Engineer: The target is a bacterial polymerase nucleotidyl transferase domain-containing protein: MMLREQQKVNLKIILTERLKISYSEIAEFCQRWNITELALFGSVLREDFHPNSDIDILVVYDSSCQLTLSKLLDMQEELEIKFGRAVDLVEKAMIKNPYRLANILNTYQVIYAKQ

The starting antibody Fv is: VH: EVQLVQSGAEVKKPGESLKISCKGSGYTSTIRTIGWVRQMPGKGLEWMGYINLEINLARYSEKFKVQVTISADKSISTAYLQWSSLKASDTAMYYCARYYRSYDSEVYLDVWGQGTLVTVSS VL: DIVMTQTPLSLSVTPGQPASISCRSSQSLLFSVDENVLHWYLQKPGQSPQLLIYEASNRFSGVPDRFSGSGSGTDFTLKISRVEAEDVGVYYCMQLNLRSVTFGQGTKVEIK

The predicted pose of the binder on its target:
Amino acid sequence: MMLREQQKVNLKIILTERLKISYSEIAEFCQRWNITELALFGSVLREDFHPNSDIDILVVYDSSCQLTLSKLLDMQEELEIKFGRAVDLVEKAMIKNPYRLANILNTYQVIYAKQ
Amino acid sequence: EVQLVQSGAEVKKPGESLKISCKGSGYTSTIRTIGWVRQMPGKGLEWMGYINLEINLARYSEKFKVQVTISADKSISTAYLQWSSLKASDTAMYYCARYYRSYDSEVYLDVWGQGTLVTVSS
Amino acid sequence: DIVMTQTPLSLSVTPGQPASISCRSSQSLLFSVDENVLHWYLQKPGQSPQLLIYEASNRFSGVPDRFSGSGSGTDFTLKISRVEAEDVGVYYCMQLNLRSVTFGQGTKVEIK
């Protein structure tokens, strides 16, 4: 679904003004949590983002590491503390609905990828 | 040795407001997240939502998110459940429960309050 | 939306006999590799719920070894090897994930 693509906001503005976080802080978070890719999706990328909007985040967890519910909750809470607002954290391999996955992958913006 | 103590039973009329409480005692630093569960008379358990006391962030089940407000006061380790306008269908037992979380694996509800009976009738 | 279905909804057991309660979820409760986010609770008459089994098969502290849990994915079972009078009440399975908590309908266990 690409209804809002032409309304996308510059990623640098999103990081500095909406999230108030640096790329290096995101990279440190990802390295510490064994995240190989982190992306934003949803309204945080659009002009209709507002003070009560959730931050939608897609992560890819290192397949050689064990992910648990407690770890995923800790990641989500840490991001909520950093951003001062609700975060909907989603792990890519756990998305069961292929239409939802396709929509996210058509609209997301990758911030961090491990080299 | 964590305990959750809830406020006492309430008898209310439709349209009235109400705020009930759930206070933690013991090792209160281990009380990070408190959930609320409804049990209607003769019925099963229904999760209503939770609040993270550290960041004062509440999440709601879709069924309850416009019906109630969940809030907290971290300084006294207390969570609250409140209605702006009660309905007869709000008559139920309301429980609070602590989300237990181990460092790397376990998440469940381990400590429960004693319950608060709310009766809403004309 | 995850739906949790318990069977039977009511069970009448002769003291000392085994009991078995089934819980089926509409979606797999296997989180990641080996973590089933499925738990069992007992609500005795007039009391708050209490945790019996966590993550499908682990007995909570102080729970007698006559209680056991098994299953993975969508199908789970709680067994009581020899039912005692103190075991009466309503048993609930429960799933907990990032977004929600869902209980089964409950299984009332009585002594006949």

Where do they meet?

Analyst: The site centres on a target helix, with a hydrophobic patch at Leu69, Leu72 and Leu73 and an acidic stretch at Asp74, Glu77 and Glu80. Nearby loops and a strand complete it. Nothing here is measured; structures and binding effects alike are model predictions. Numbering is sequential along each chain. I mark antibody residues as heavy or light, and unmarked ones are the target's.

Engineer: What do heavy R101Y and light E35M do?

Analyst: Predicted binding is much weaker. In the parent, heavy Arg101 forms salt bridges with Asp74 and Glu77, and light Glu35 hydrogen-bonds to the Leu69 backbone. The variant has no reliable placement, but losing those polar anchors is a plausible cause.

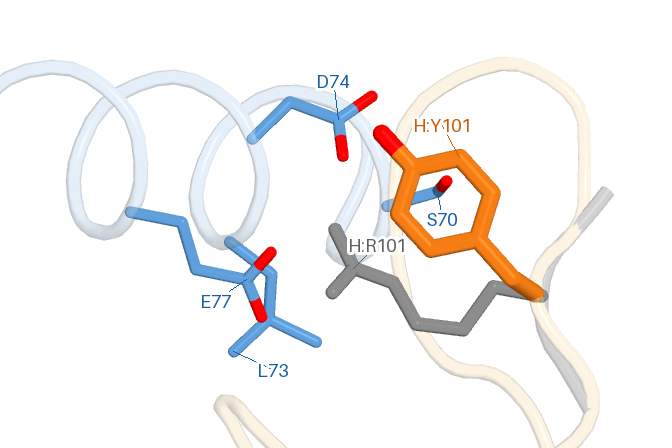
Heavy R101Y overlaid on the parent's pose, with the old side chain gray, the new orange, and target Leu73, Asp74 and Glu77 blue. These views use one predicted model apiece and draw its polar contacts as dashes; the description keeps to bonds found in a majority of the models.

Engineer: And heavy D104E with light D34G?

Analyst: Predicted binding is stronger, so this becomes the parent. Heavy Glu104 keeps the backbone hydrogen bond to Thr68, and its longer side chain reaches Lys71. Light Leu98 also gains Gln76. Light position 34 makes no stable contact either way, though glycine could affect its loop, so neither change gets sole credit.

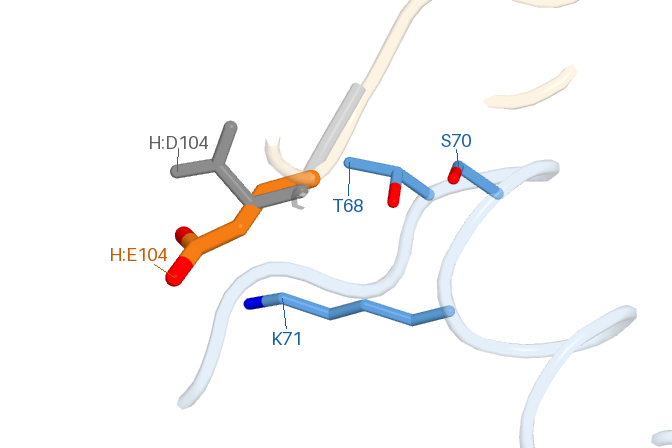
Heavy D104E beside target Thr68, Ser70 and Lys71.

Engineer: What about heavy R101W and E104Q with light F31R and N97L?

Analyst: They give far weaker predicted binding, with no dependable pose. Tryptophan cannot replace heavy Arg101's salt bridges, and a charge probably suits light position 31 poorly, since phenylalanine there lies against Leu67, Leu69, Leu72 and Met94.

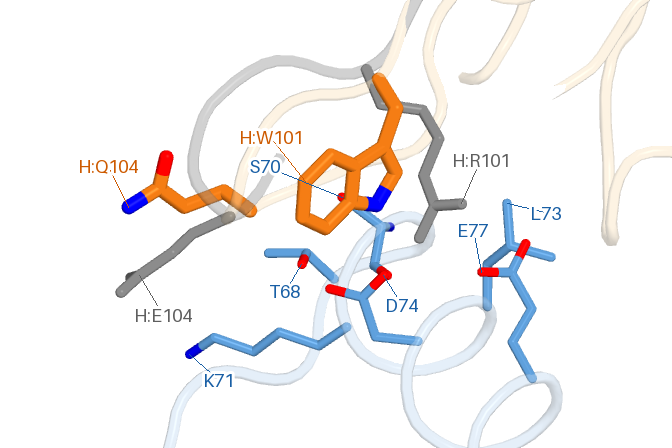
Heavy R101W and E104Q overlaid on the parent's pose, near target Thr68, Lys71, Asp74 and Glu77.

Engineer: How do heavy N52F and light E35Y fare?

Analyst: Binding is predicted to be stronger, and both carry forward. Heavy position 52 trades a hydrogen bond to Glu77 for packing against Glu77 and Ile81. Heavy Thr33 now bonds to Glu77 and heavy Arg32 pairs with Asp74, which may compensate. Light Tyr35 rests on Thr68 and Leu69 but gives up the backbone hydrogen bond.

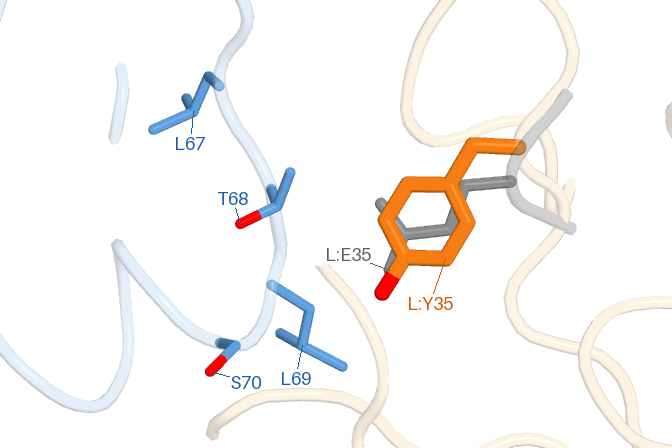
Light E35Y beside target Thr68 and Leu69.

Engineer: Heavy F52Y with light L98I?

Analyst: Predicted binding is weaker. Heavy Tyr52 touches the same residues as the phenylalanine, while light Ile98 leaves Leu69 for Gln76. Light Arg99 also sits near target Arg100, a possible repulsion. Neither change is isolated.

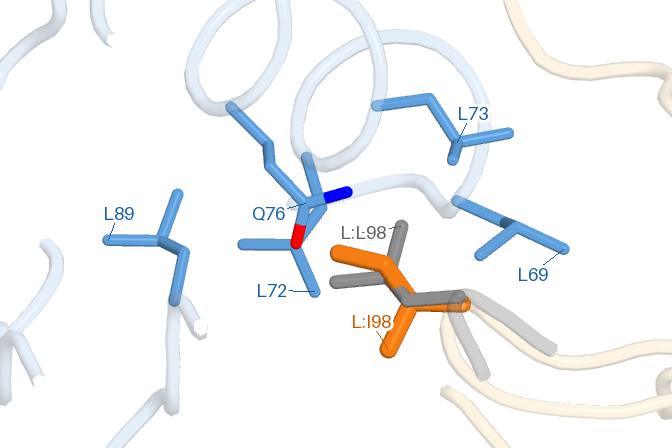
Light L98I among target Leu69, Leu72, Leu73 and Gln76.

Engineer: Suppose heavy F52Y comes with heavy I55P.

Analyst: Then predicted binding is much weaker. Heavy Tyr52 adds hydrogen bonds to Gln76 and the Leu73 backbone, and heavy Pro55 still meets Glu80 and Ile81. However, heavy Thr33 loses Glu77 and light Leu98 loses Leu69. Proline may distort the loop, at a cost the extra bonds cannot repay.

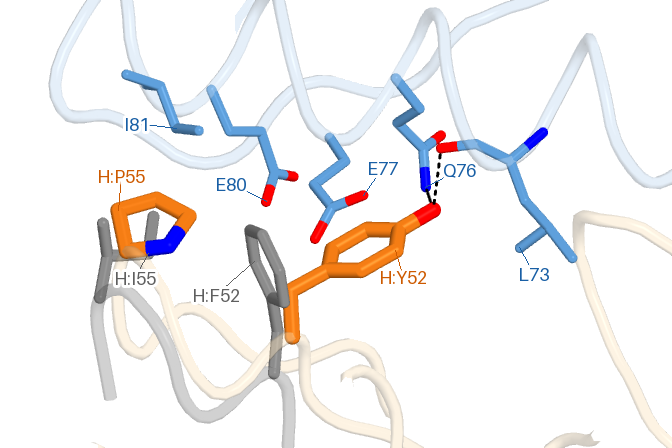
Heavy F52Y and I55P near target Leu73, Gln76, Glu77, Glu80 and Ile81.

Engineer: What of heavy F52R and V107E with light V37Y and R99K?

Analyst: That variant is far weaker in predicted binding, and its placement is uncertain. Charges replace heavy Phe52, which lies on Glu77 and Ile81, and heavy Val107, on Leu69 and Ser70. Lost nonpolar packing may matter, as may disturbing light Arg99's salt bridge to Asp88.

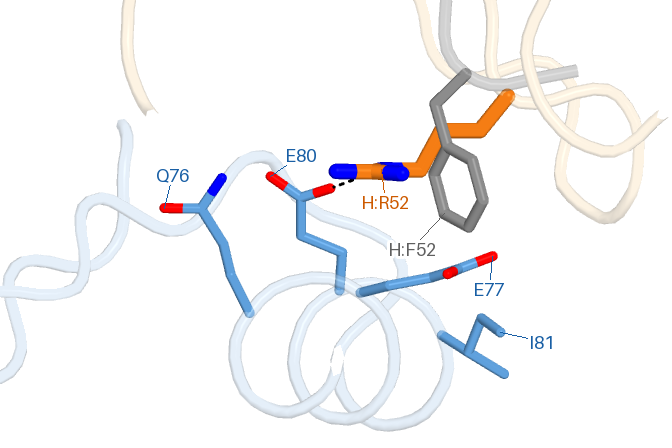
Heavy F52R near target Glu77, Glu80 and Ile81.

Engineer: And heavy T33S with light Y35E, V37I and L98Y?

Analyst: Predicted binding is stronger, making this the parent. Restored light Glu35 regains its bond to the Leu69 backbone, light Ile37 reaches Leu69 where valine only grazes it, and light Tyr98 keeps all three leucine contacts. Heavy Val107 gains Leu73. Fuller coverage of the patch may outweigh the Glu77 hydrogen bond that heavy Ser33 gives up.

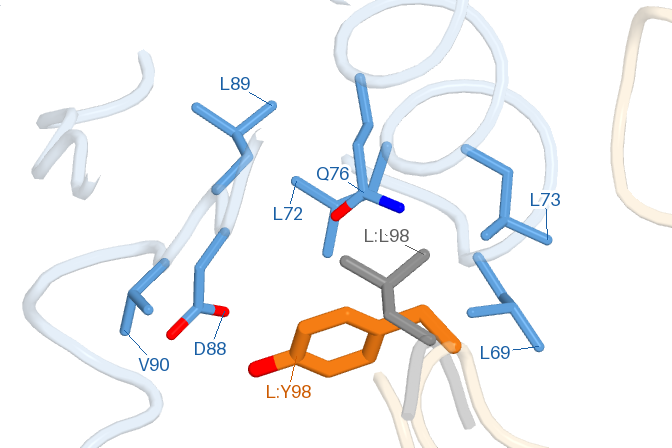
Light L98Y among target Leu69, Leu72 and Leu73.

Engineer: What happens with heavy R101I and E106Y?

Analyst: Predicted binding becomes much weaker. Heavy Ile101 hardly reaches Asp74 and Glu77, while heavy position 106 only brushes Ser70 before and after. The lost arginine salt bridges are the likelier cause.

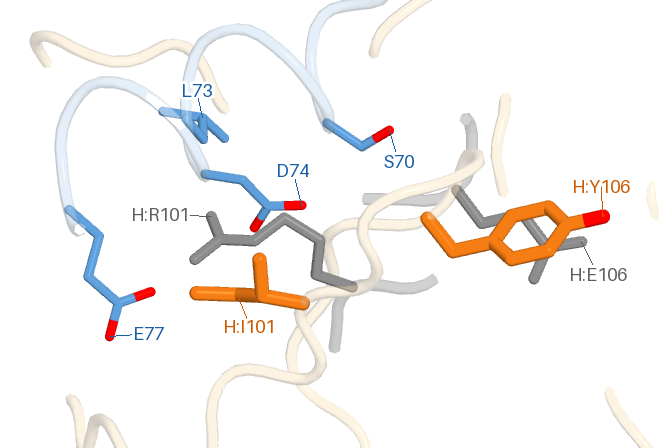
Heavy R101I and E106Y near target Ser70, Asp74 and Glu77.

Engineer: Heavy F52R and V107E with light L96I and Y98L?

Analyst: Binding is predicted to be far weaker. Heavy Arg52 pairs with Glu77 and Glu80, but heavy Arg32 loses Asp74, and heavy Glu107 largely abandons valine's contacts with Leu69, Ser70 and Leu73. Both light positions keep their contacts. A carboxylate probably fits badly beside the leucines.

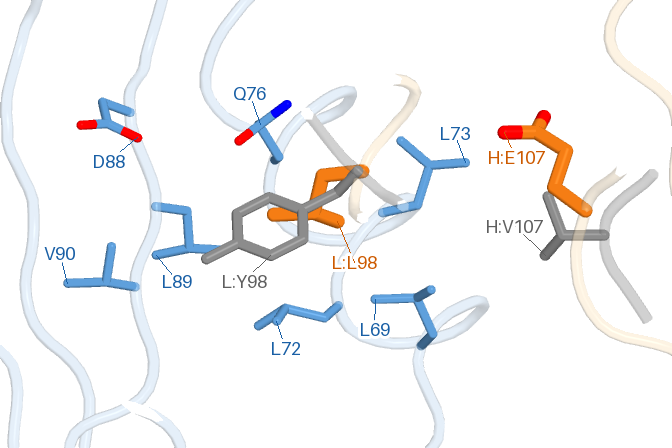
Light Y98L and heavy V107E near target Leu69, Leu72 and Leu73.

Engineer: How about heavy F52Y and I55R?

Analyst: The pair makes predicted binding much weaker. Heavy Tyr52 keeps the ring's contacts, but heavy Arg55 retains only Ile81, losing Glu80 and Gly84 without forming a salt bridge. Light Tyr98 also leaves Leu69. A nearby acid apparently does not guarantee arginine a partner.

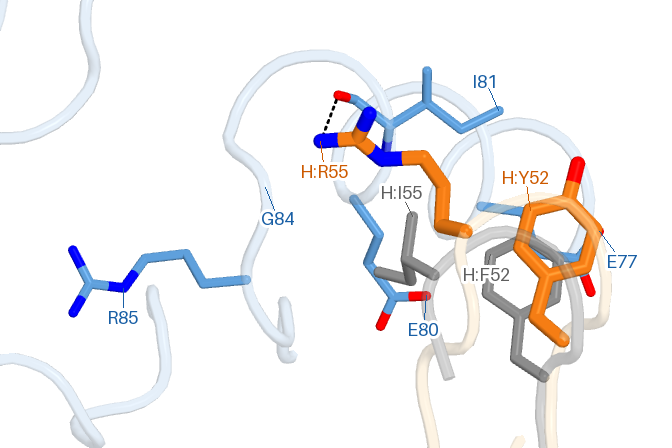
Heavy I55R and F52Y near target Glu77, Glu80, Ile81 and Gly84.

Engineer: Light E35N and Y98I?

Analyst: Predicted binding is about the same, so the parent stays. Light Asn35 loses the Leu69 backbone bond, and light Ile98 swaps Leu69 for Gln76 while keeping Leu72 and Leu73. Neither parental side chain appears indispensable here.

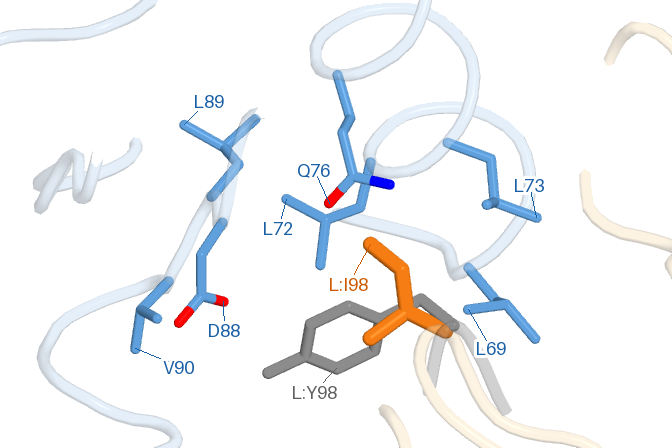
Light Y98I among target Leu69, Leu72, Leu73 and Gln76.

Engineer: What do heavy E54Q and E104D give?

Analyst: Predicted binding is essentially unchanged, and neither is kept. Heavy Gln54 still meets Ile81, and heavy Asp104 still bonds to Thr68 through its backbone, so neither contact seems to need glutamate. Salt bridges shuffle elsewhere, with heavy Arg59 taking Asp88 from light Arg99.

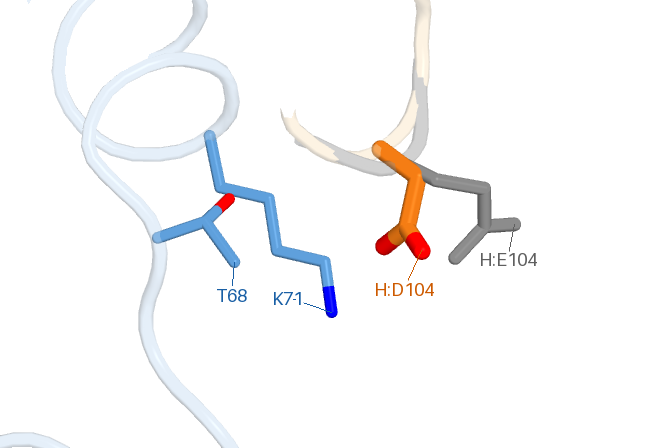
Heavy E104D beside target Thr68 and Lys71.

Engineer: And heavy F52N with light F31V?

Analyst: Predicted binding is far weaker, and no trustworthy pose emerges. Valine probably cannot span the surface that light Phe31 covers, from Leu67 to Met94. Heavy Asn52 gives up ring packing too, but the starting design docks with it, which casts more suspicion on the light change.

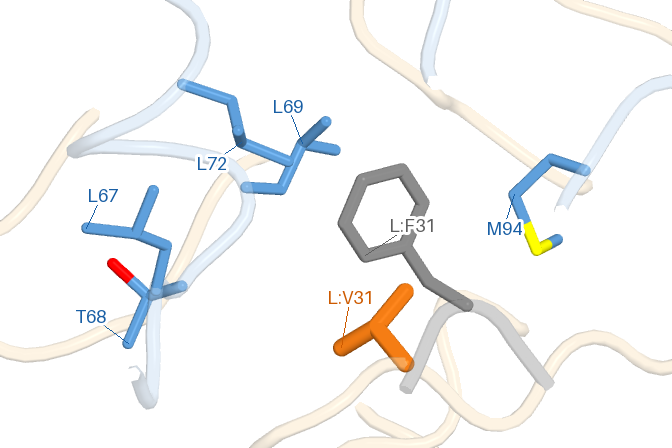
Light F31V among target Leu67, Leu69, Leu72 and Met94.

Engineer: Consider heavy F52R and V107E with light N97D and Y98L.

Analyst: Much weaker binding is predicted. The variant cannot be placed reliably, so its contacts are unknown. Light Asn97 scarcely touches the target in the parent. The heavy pair, which puts charges at two packing positions, fares badly with different light partners and is the likelier cause.

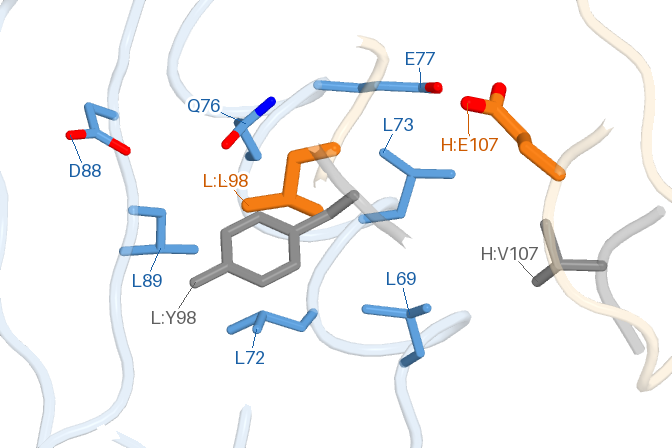
Light Y98L and heavy V107E near target Leu69, Leu73 and Glu77.

Engineer: Heavy I55Q and L57Y?

Analyst: Predicted binding comes out far weaker. Heavy Tyr57 keeps leucine's contacts and adds hydrogen bonds to the Gly84 and Arg85 backbones, while heavy Gln55 loses Glu80 and Gly84. Losing isoleucine's packing may matter, but the contacts do not explain so large a drop.

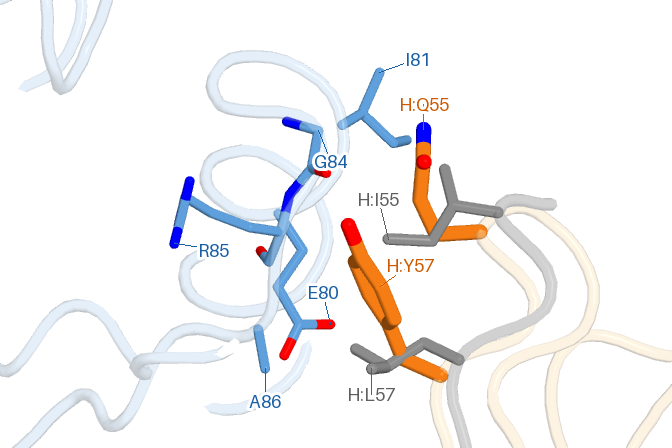
Heavy L57Y and I55Q near target Glu80, Ile81, Gly84 and Arg85.

Engineer: What about heavy S33K and L57N with light N97L and R99Y?

Analyst: Together they make predicted binding much weaker. Heavy Lys33 gains a salt bridge to Glu77, but heavy Arg32 loses Asp74 and heavy Asn57 loses Glu80. Light Tyr99 trades the Asp88 salt bridge for contact with Leu73, while light Leu97 stays peripheral. The losses seem to outweigh the new pairing.

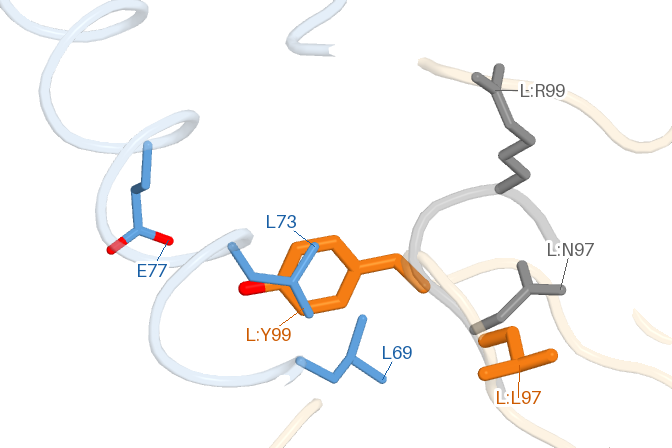
Light R99Y and N97L near target Leu69, Leu73 and Glu77, with the parent overlaid on the variant's pose.

Engineer: Which design is best overall?

Analyst: The one carrying heavy T33S, N52F and D104E with light D34G, V37I and L98Y. Its predicted binding is much stronger than the start's, and its interface is modelled with confidence. Its sequence is: VH: EVQLVQSGAEVKKPGESLKISCKGSGYTSTIRSIGWVRQMPGKGLEWMGYIFLEINLARYSEKFKVQVTISADKSISTAYLQWSSLKASDTAMYYCARYYRSYESEVYLDVWGQGTLVTVSS VL: DIVMTQTPLSLSVTPGQPASISCRSSQSLLFSVGENILHWYLQKPGQSPQLLIYEASNRFSGVPDRFSGSGSGTDFTLKISRVEAEDVGVYYCMQLNYRSVTFGQGTKVEIK

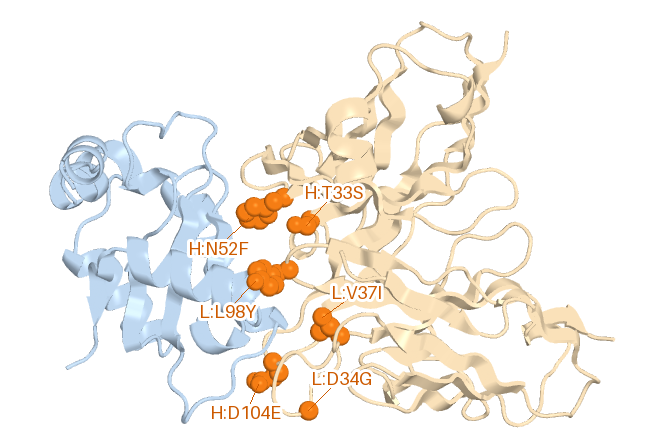
The final complex, with the target pale blue, the binder pale orange and side chains that differ from the start as orange spheres.

Engineer: So what does this target want from a binder?

Analyst: The predictions favor nonpolar cover for the leucine patch: an aromatic ring at light 31, valine at heavy 107, and hydrophobic side chains at light 37 and 98. For the acids they favor arginine, with heavy Arg101 and heavy Arg32 facing Asp74 and Glu77, heavy Arg59 facing Glu80, and light Arg99 facing Asp88. Around Glu80 and Ile81, they favor phenylalanine at heavy 52, isoleucine at heavy 55 and leucine at heavy 57. Heavy 54 and 104 and light 35 and 98 tolerate some variation.

Because the changes come in groups, these preferences are inferences. The predictions argue against replacing heavy Arg101, heavy Ile55 or light Phe31, against tyrosine or arginine at heavy 52, and against glutamate at heavy 107. They also disfavor adding polar bonds at the expense of existing packing.